# Tuning a minibinder for a DUF4412 protein

The target is a DUF4412 domain-containing protein from Actinomycetota.

Target sequence: MNSSSPPFSAEQIRMGTPDGHTLDIVTTREGEVVDRRRTIYFDPDETSVSMRLAPLSDAGVLDAEAMEARTTWADLRDHAVYPEETTTVTEETIDTPLGSLACTRYDVASGETTLAYWFAATHPGMPVRSATLSDGVEVEVTTVVAISRTVAEGKS

Starting minibinder: MKSPAKQFYEASPFGPIEYLFREGMEDGIDAGIEFLENEDLSEYSENTQEFAKKYLKVLKKKKAEQ

In silico complex, binder last:
Amino acid sequence: MNSSSPPFSAEQIRMGTPDGHTLDIVTTREGEVVDRRRTIYFDPDETSVSMRLAPLSDAGVLDAEAMEARTTWADLRDHAVYPEETTTVTEETIDTPLGSLACTRYDVASGETTLAYWFAATHPGMPVRSATLSDGVEVEVTTVVAISRTVAEGKS
Amino acid sequence: MKSPAKQFYEASPFGPIEYLFREGMEDGIDAGIEFLENEDLSEYSENTQEFAKKYLKVLKKKKAEQ
């Protein structure tokens, strides 16, 4: 079967992810915060980028729990490929912590749940908001709440 | 080849590396180790498989230091 076209090309993601590009991400379940994380993208080249992932607490990043990995722009592009037969694509402007954003919204039906992803052209890469819907109710929401630039310190 | 279930998990806003990181941390170190030991890595990209194996080693080392 056919898959949807990804919302961004690998080059668009690369150009939207400069060295030190930092996302703060919060997940809520029924309105309560259940997870807070920071991801820093660093040392990009034409094909790949390193990531530092760490949980966030009220006191800041939990560096002792941080992990590093390297991924490719193609892998990030291909992450947002959904079966056409279960996916509805619409346009929607939403209010987010990053501002009012015009988004392409993908609704992917998966059994009795629907996964919704909002991709903003002004922020190529991961969706700025995602939700799990059960019976039409958003039971879990993940939101990019801040985008910043982090200068790497003392890494080898 | 991706199964519909893997596509579901890989569609998280962070991608598969972020997904594995969250699952390895969310319910404590014992649950994270169990999850990573039992997750079928063959459907992930090579770089994601490398992360999963590295993360599992880190968690096991932390547990041994308790």
């Amino acid at each position: 079967m056919n898959s949807s076209s990804p919302p961004f090309s690998a080059e668009q993601i690369r150009m939207g992810t400069p060295d030190g590009h930092t996302l703060d991400i919060v997940t809520t379940r029924e309105g309560e915060v259940v997870d807070r994380r920071r991801t820093i993208y660093f040392d990009p080249d034409e094909t790949s980028v390193s990531m530092r992932l760490a949980p966030l607490s009220d006191a800041g990043v939990l560096d002792a729990e941080a992990m590093e990995a390297r991924t490719t722009w193609a892998d990030l592009r291909d992450h947002a490929v959904y079966p056409e037969e279960t996916t509805t694509v619409t346009e929607e402007t939403i209010d987010t912590p990053l501002g009012s954003l015009a988004c392409t919204r993908y609704d992917v039906a998966s059994g009795e749940t629907t996964l919704a992803y909002w991709f903003a052209a002004t922020h190529p890469g991961m969706p700025v908001r995602s939700a799990t819907l059960s019976d039409g109710v958003e039971v879990e929401v993940t939101t990019v709440v801040a985008i910043s630039r982090t200068v790497a310190e003392g890494k080898s | 080849m991706k199964s519909p279930a893997k596509q579901f998990y890989e569609a998280s806003p962070f991608g598969p590396i972020e997904y594995l990181f969250r699952e390895g941390m969310e319910d404590g170190i014992d649950a994270g180790i169990e999850f990573l030991e039992n997750e079928d890595l063959s459907e992930y990209s090579e770089n994601t498989q490398e992360f999963a194996k590295k993360y599992l080693k880190v968690l096991k080392k932390k547990k041994a230091e308790q």

All structures and outcomes here are computed predictions, plausible but untested by experiment.

## 1. F8M/F21M

Two binder phenylalanines become methionine. F8, in helix 1, touches target S110 and L115, while F21, in helix 2, lies against target R37, L53, A54, P55 and M67.

Predicted affinity decreases sharply, and the starting sequence remains the working design. The variant has no reliable placement on the target, perhaps because flexible methionine cannot replace a broad ring on the largely nonpolar patch under F21.

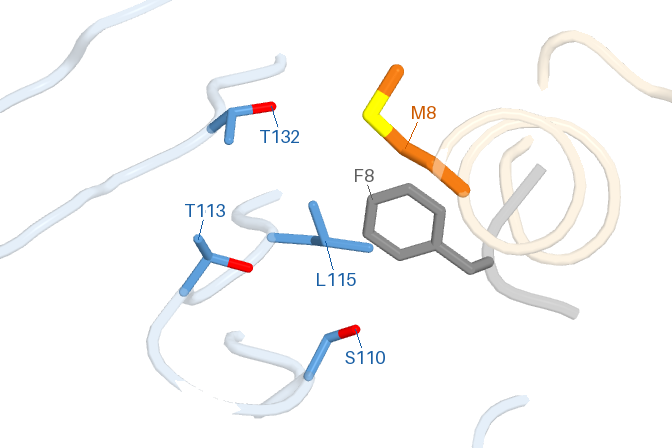
F8M near target S110, T113 and L115, with the old side chain in gray, the new one in orange and target residues in blue. Dashes in these pictures mark polar contacts in a single prediction; the text follows the consensus of the predictions, so the two can differ.

## 2. S12K/F14Y/R22K

In the binder's first loop, S12 grazes target H79 and Y117, and F14 rests on target M126 and T142. R22, in helix 2, contacts target R37.

The calculation favors this variant, which becomes the working design. Binder K12 stays peripheral, Y14 meets target M126 and P127, and K22 lies along target T27 and R37 while forming a salt bridge with E140. Binder D27 also pairs with target R29. The new charge pairs may explain the gain, though no mutation is tested alone.

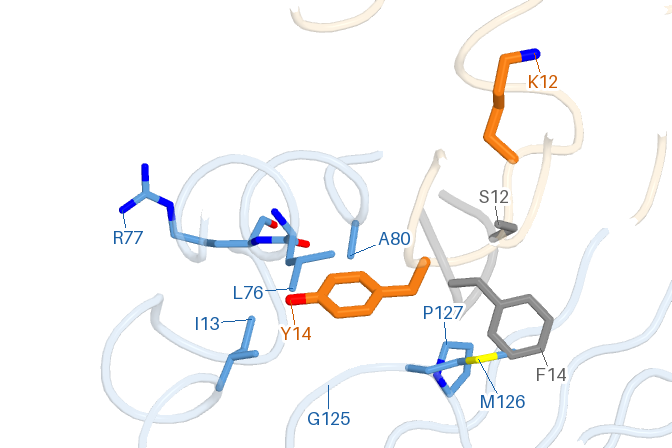
F14Y and S12K near target L76, A80, M126 and P127, with the old binder laid onto the new pose.

## 3. F51T/K54L/Y55L

All three residues belong to binder helix 4 and touch target M67. F51 also reaches target A69, and K54 hydrogen-bonds to the backbone of target E68.

The combination is predicted to be very damaging and is dropped. No convincing complex forms in the model. Losing the F51 ring and the K54 hydrogen bond plausibly loosens this helix's hold.

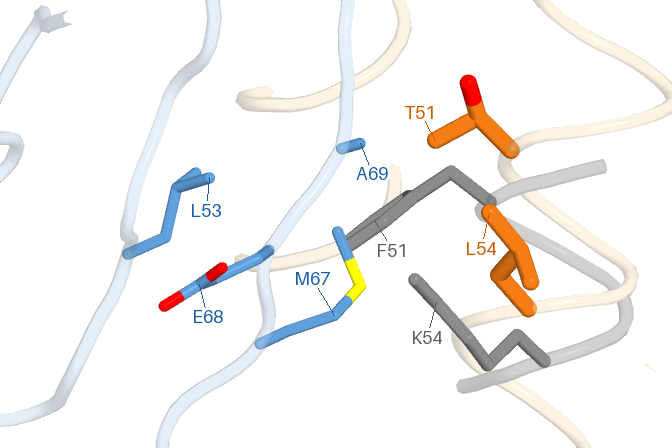
F51T and K54L beside target L53, M67, E68 and A69.

## 4. F8Q/F21H/K22P

Binder F8 has no consistent partner in the working design. F21 covers the patch around target L53 and M67, and K22 pairs with target E140.

This variant badly underperforms in silico, and its position on the target is uncertain. Proline probably disrupts helix 2 as well as removing the salt bridge, and histidine is a rather polar replacement for F21.

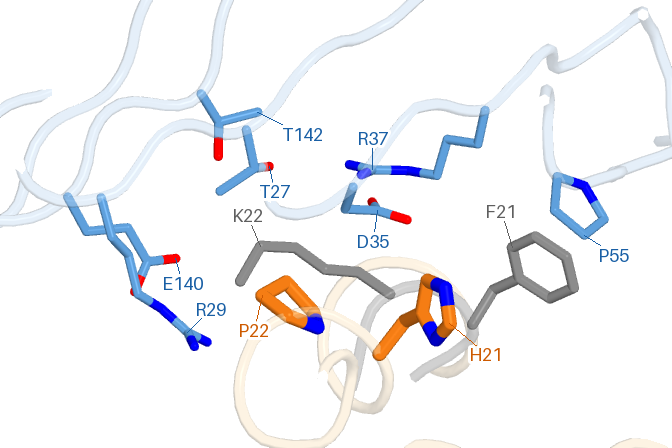
F21H and K22P laid onto the earlier design's pose, near target T27, R37, P55 and E140.

## 5. E26I/Y55L

Binder E26, in the loop after helix 2, forms a salt bridge with target R29 but also sits by the acidic D35 and E140. Y55, in helix 4, touches target M67.

Predicted affinity increases, and both mutations join the working design. I26 nestles against target T27, R29, V34 and D35, while L55 keeps the M67 contact. Nonpolar packing and relief from charge repulsion seem to outweigh the lost salt bridge.

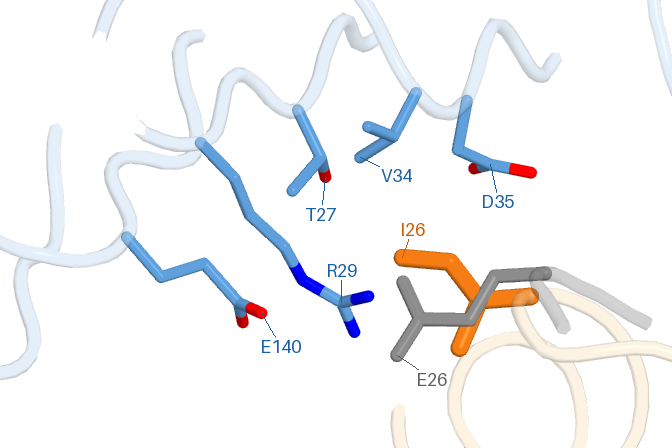
E26I among target T27, R29, V34, D35 and E140.

## 6. F8I/F51Y

Binder F8 now contacts target H79 and V81, and F51 rests on target M67 and A69.

The pair is predicted to destabilize the complex greatly and is discarded. The binder shifts, leaving neither new residue in steady contact. Tyrosine's hydroxyl may suit the nonpolar patch poorly, although losing the ring at position 8 could also matter.

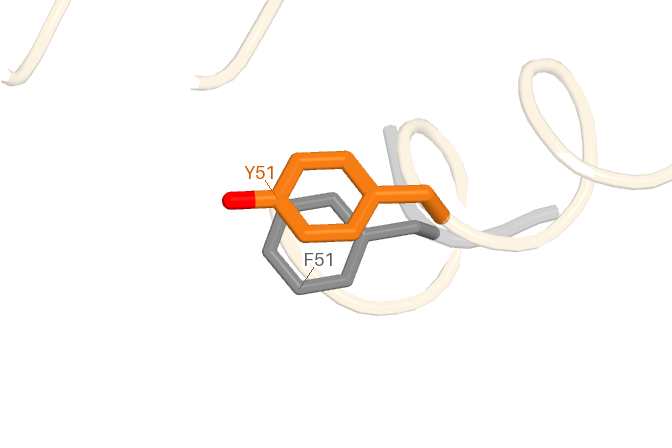
F51Y, with the old binder laid onto the new pose and no target residue within drawing range.

## 7. A5I/F8A/Y14E

In binder helix 1, A5 has no regular target contact and F8 touches target H79 and V81. Loop residue Y14 lies against target M126 and hydrogen-bonds to T142.

The calculation strongly disfavors this variant and cannot place it with confidence. A likely cost is putting a charged glutamate where a ring covered methionine, possibly compounded by shrinking F8.

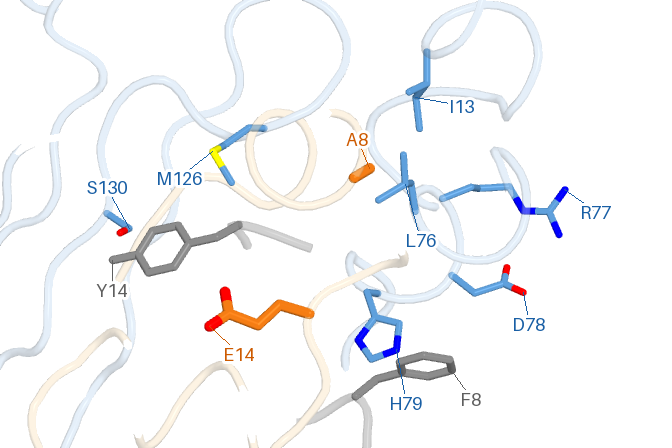
Y14E and F8A laid onto the earlier design's pose, near target L76, H79 and M126.

## 8. M25R/I29P

Binder M25, at the end of helix 2, only brushes target P55 and E65. I29, in helix 3, makes no lasting contact.

These mutations are predicted to be advantageous and are carried forward. R25 forms a salt bridge with target D35, a plausible source of the gain. P29 stays off the interface, so any contribution is probably indirect. Elsewhere, binder F51 gains contact with target L53, while binder K54 slips off target M67.

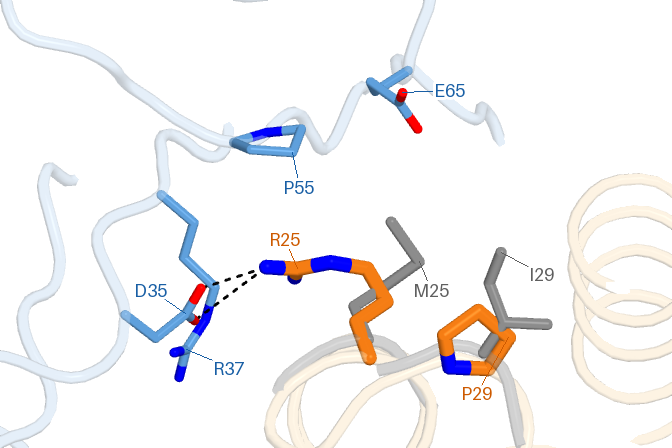
M25R and I29P, shown with target D35, R37, P55 and E65.

## 9. K54Y/L55V

In binder helix 4, K54 hydrogen-bonds to the backbone of target E68, and L55 leans on target M67.

A steep decrease in predicted affinity follows, so the working design stands. The model finds no dependable arrangement. Tyrosine may be unable to reproduce lysine's hydrogen bond, and valine is shorter and less suited to a helix than leucine.

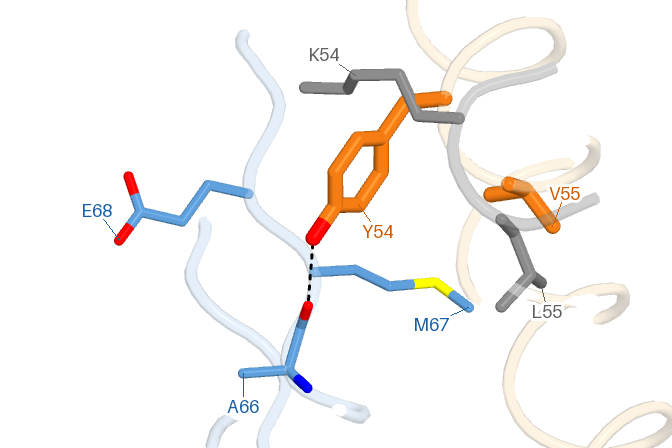
K54Y and L55V beside target A66, M67 and E68.

## 10. E18Q/F51L

Binder E18, in helix 2, forms a salt bridge with target R37, hydrogen-bonds to T39 and touches L53 and M126. Binder F51 covers target L53, M67 and A69.

Though chemically conservative, the pair is predicted to be severely damaging, and no trustworthy pose emerges. Glutamine lacks the charge to pair with R37 and leucine offers less surface than phenylalanine, so either could be responsible.

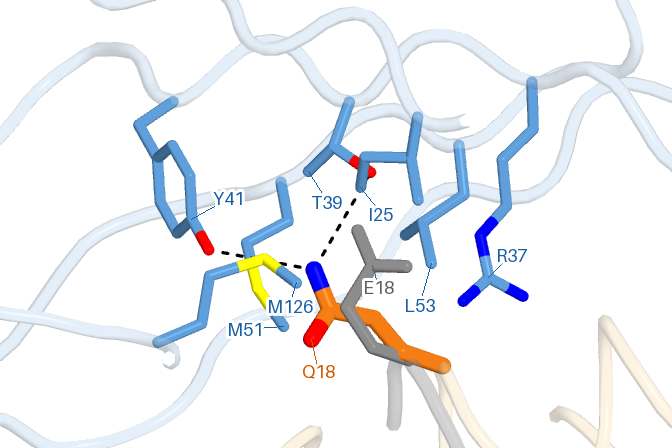
E18Q near target R37, T39, L53 and M126.

## 11. E18M/K22R

Both mutations alter charged residues of binder helix 2: E18, the partner of target R37 and T39, and K22, the partner of target E140.

The variant underperforms the working design in silico. M18 fits against target I25, T39 and L53 but loses glutamate's polar bonds. R22 keeps the E140 bridge, yet sits close to target R29 and R37. Repulsion there may matter more without E18 to offset it.

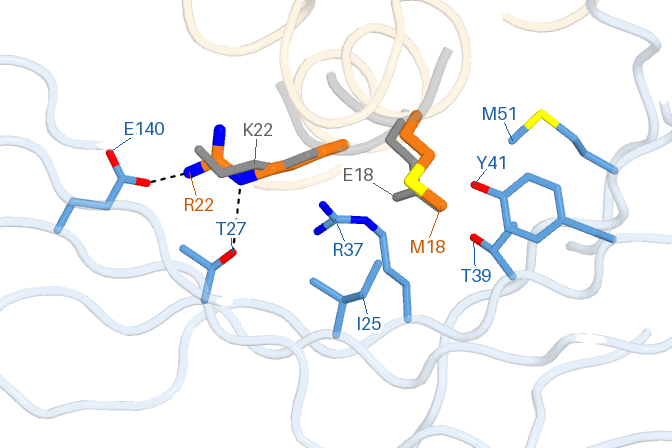
E18M and K22R near target I25, R37, T39 and E140.

## 12. K22M/R25H

Binder K22 and R25 form salt bridges from helix 2 to target E140 and D35, respectively.

Replacing them is predicted to destabilize the complex substantially. M22 keeps contact with target R37 and H25 meets target P55, but both bridges disappear. Packing alone appears to be a poor substitute for positive charge here.

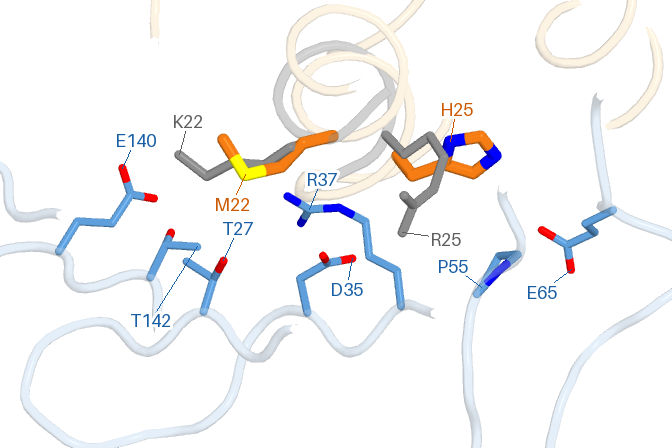
K22M and R25H near target D35, R37, P55 and E140.

## 13. P4T/P13K/I26H

Binder P4, in helix 1, has no steady partner. In the loops, the P13 backbone hydrogen-bonds to target H79, and I26 sits against target T27, V34 and D35.

This set is heavily disfavored by the calculation. T4 remains unengaged, K13 merely skims target H79 and Y117, and H26 trades isoleucine's contacts for a hydrogen bond and packing with target R29. Proline may have been holding its loop in shape, and the lost V34 contact could add to the cost.

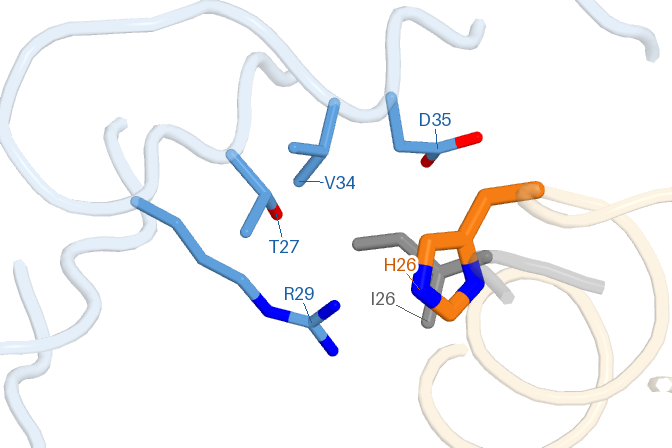
I26H beside target T27, R29, V34 and D35.

## 14. I26V/K54N/L55M

Binder I26 spans target T27, V34 and D35. In helix 4, K54 bonds to the target's E68 backbone and L55 touches target M67.

Predicted affinity decreases, and the mutations are not kept. V26 reaches only V34 and N54 loses the hydrogen bond, while M55 still meets M67. The bond from binder P13 to target H79 also goes. Shorter side chains at 26 and 54 probably fall short of their partners.

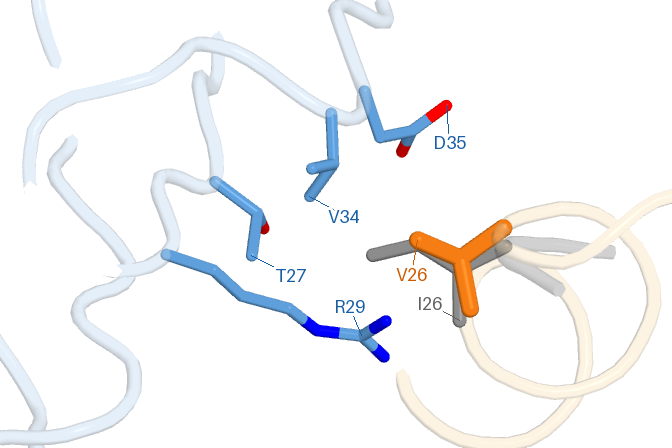
I26V with target T27, R29, V34 and D35.

## 15. K22L/F51V

Binder K22 runs along target T27 and R37 to pair with E140, while binder F51 lies across target L53, M67 and A69.

In silico, the variant underperforms by a wide margin. L22 touches target D35 without a salt bridge, and V51 retains only A69. Binder Y14 also loses target A80 and F119. Giving up a charge pair and a large nonpolar contact together likely explains the drop.

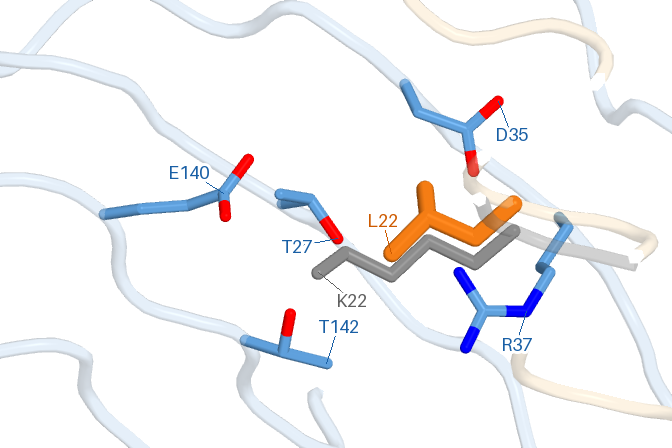
K22L near target T27, D35, R37 and E140.

## 16. Y14Q/E18Y/I26W

Binder Y14 now sits among target L76, A80, F119, G125, M126 and P127. E18 bonds to target R37 and T39, and I26 rests by target V34.

The mutations are predicted to be highly damaging, leaving no well-defined complex. Glutamine probably fills the nonpolar site poorly, tyrosine cannot supply E18's charge, and tryptophan may be too bulky for position 26.

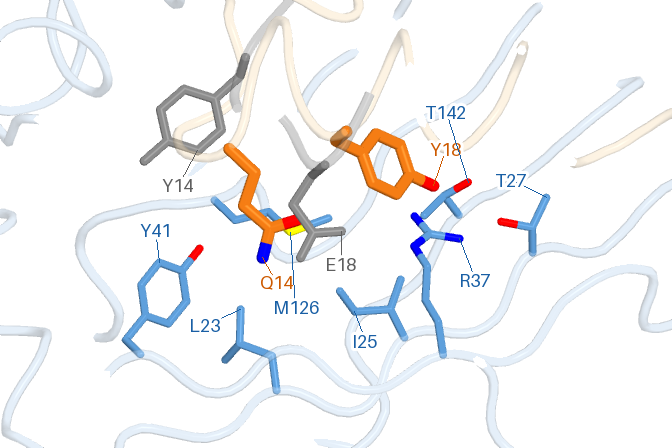
Y14Q and E18Y laid onto the earlier design's pose, near target I25, R37, M126 and T142.

## 17. P13D/Y14M/R25N

Binder P13 makes its backbone bond to target H79, Y14 occupies the site around target F119 and M126, and R25 pairs with target D35.

Predicted affinity decreases markedly, leaving the working design unchanged. D13 touches target Y117. M14 contacts target R37 and M126 and takes over the H79 backbone bond, but misses most of tyrosine's partners. N25 has no stable contact. The emptier nonpolar site and lost salt bridge are the likely costs.

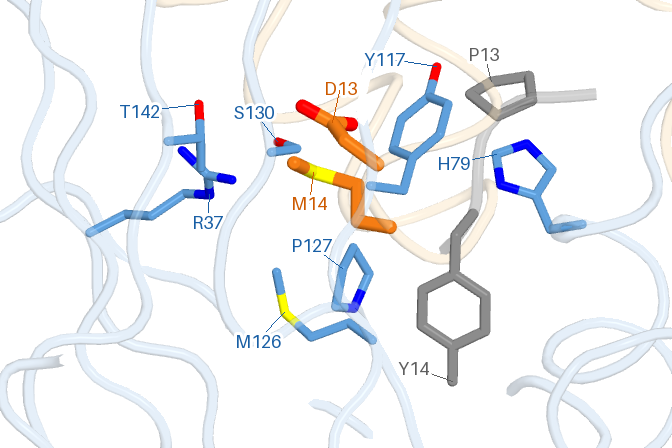
Y14M and P13D near target R37, H79, Y117 and M126.

## What this target wants from a binder

The best design is variant 8, which carries S12K/F14Y/R22K/M25R/E26I/I29P/Y55L. It far outperforms the start in silico, and its interface is modelled with confidence.

Final sequence: MKSPAKQFYEAKPYGPIEYLFKEGRIDGPDAGIEFLENEDLSEYSENTQEFAKKLLKVLKKKKAEQ

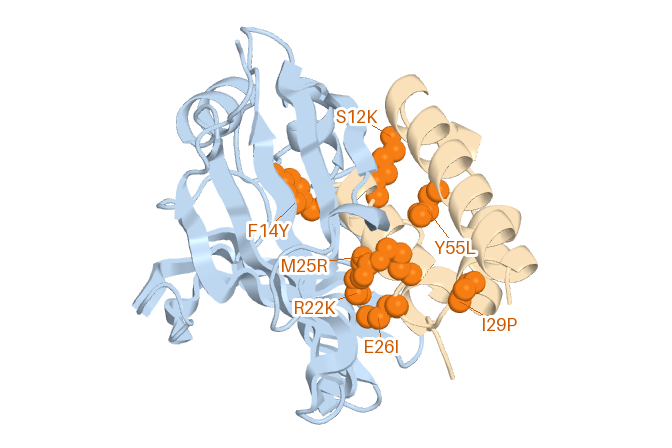
The final complex, with the target in pale blue, the binder in pale orange and side chains that differ from the start as orange spheres.

The predictions favor aromatic anchors on the binder: tyrosine at 14 for the site around target F119, M126 and P127, and phenylalanines at 21 and 51 for the patch around target L53 and M67. Binder I17 and L55 extend that nonpolar surface, and isoleucine at 26 suits target T27 and V34.

Around these anchors, the predictions favor matched charges. Binder E18 pairs with target R37, K22 with target E140, R25 with target D35, D27 with target R29 and K62 with target E65. Binder P13 and K54 add hydrogen bonds to target H79 and the E68 backbone, respectively.

The calculation disfavors variants that shrink the anchors, make 21 or 51 more polar, neutralize 18, 22 or 25, put proline at 22, or replace P13, I26 or K54. Because the mutations always come in groups, each preference for a single position remains an inference.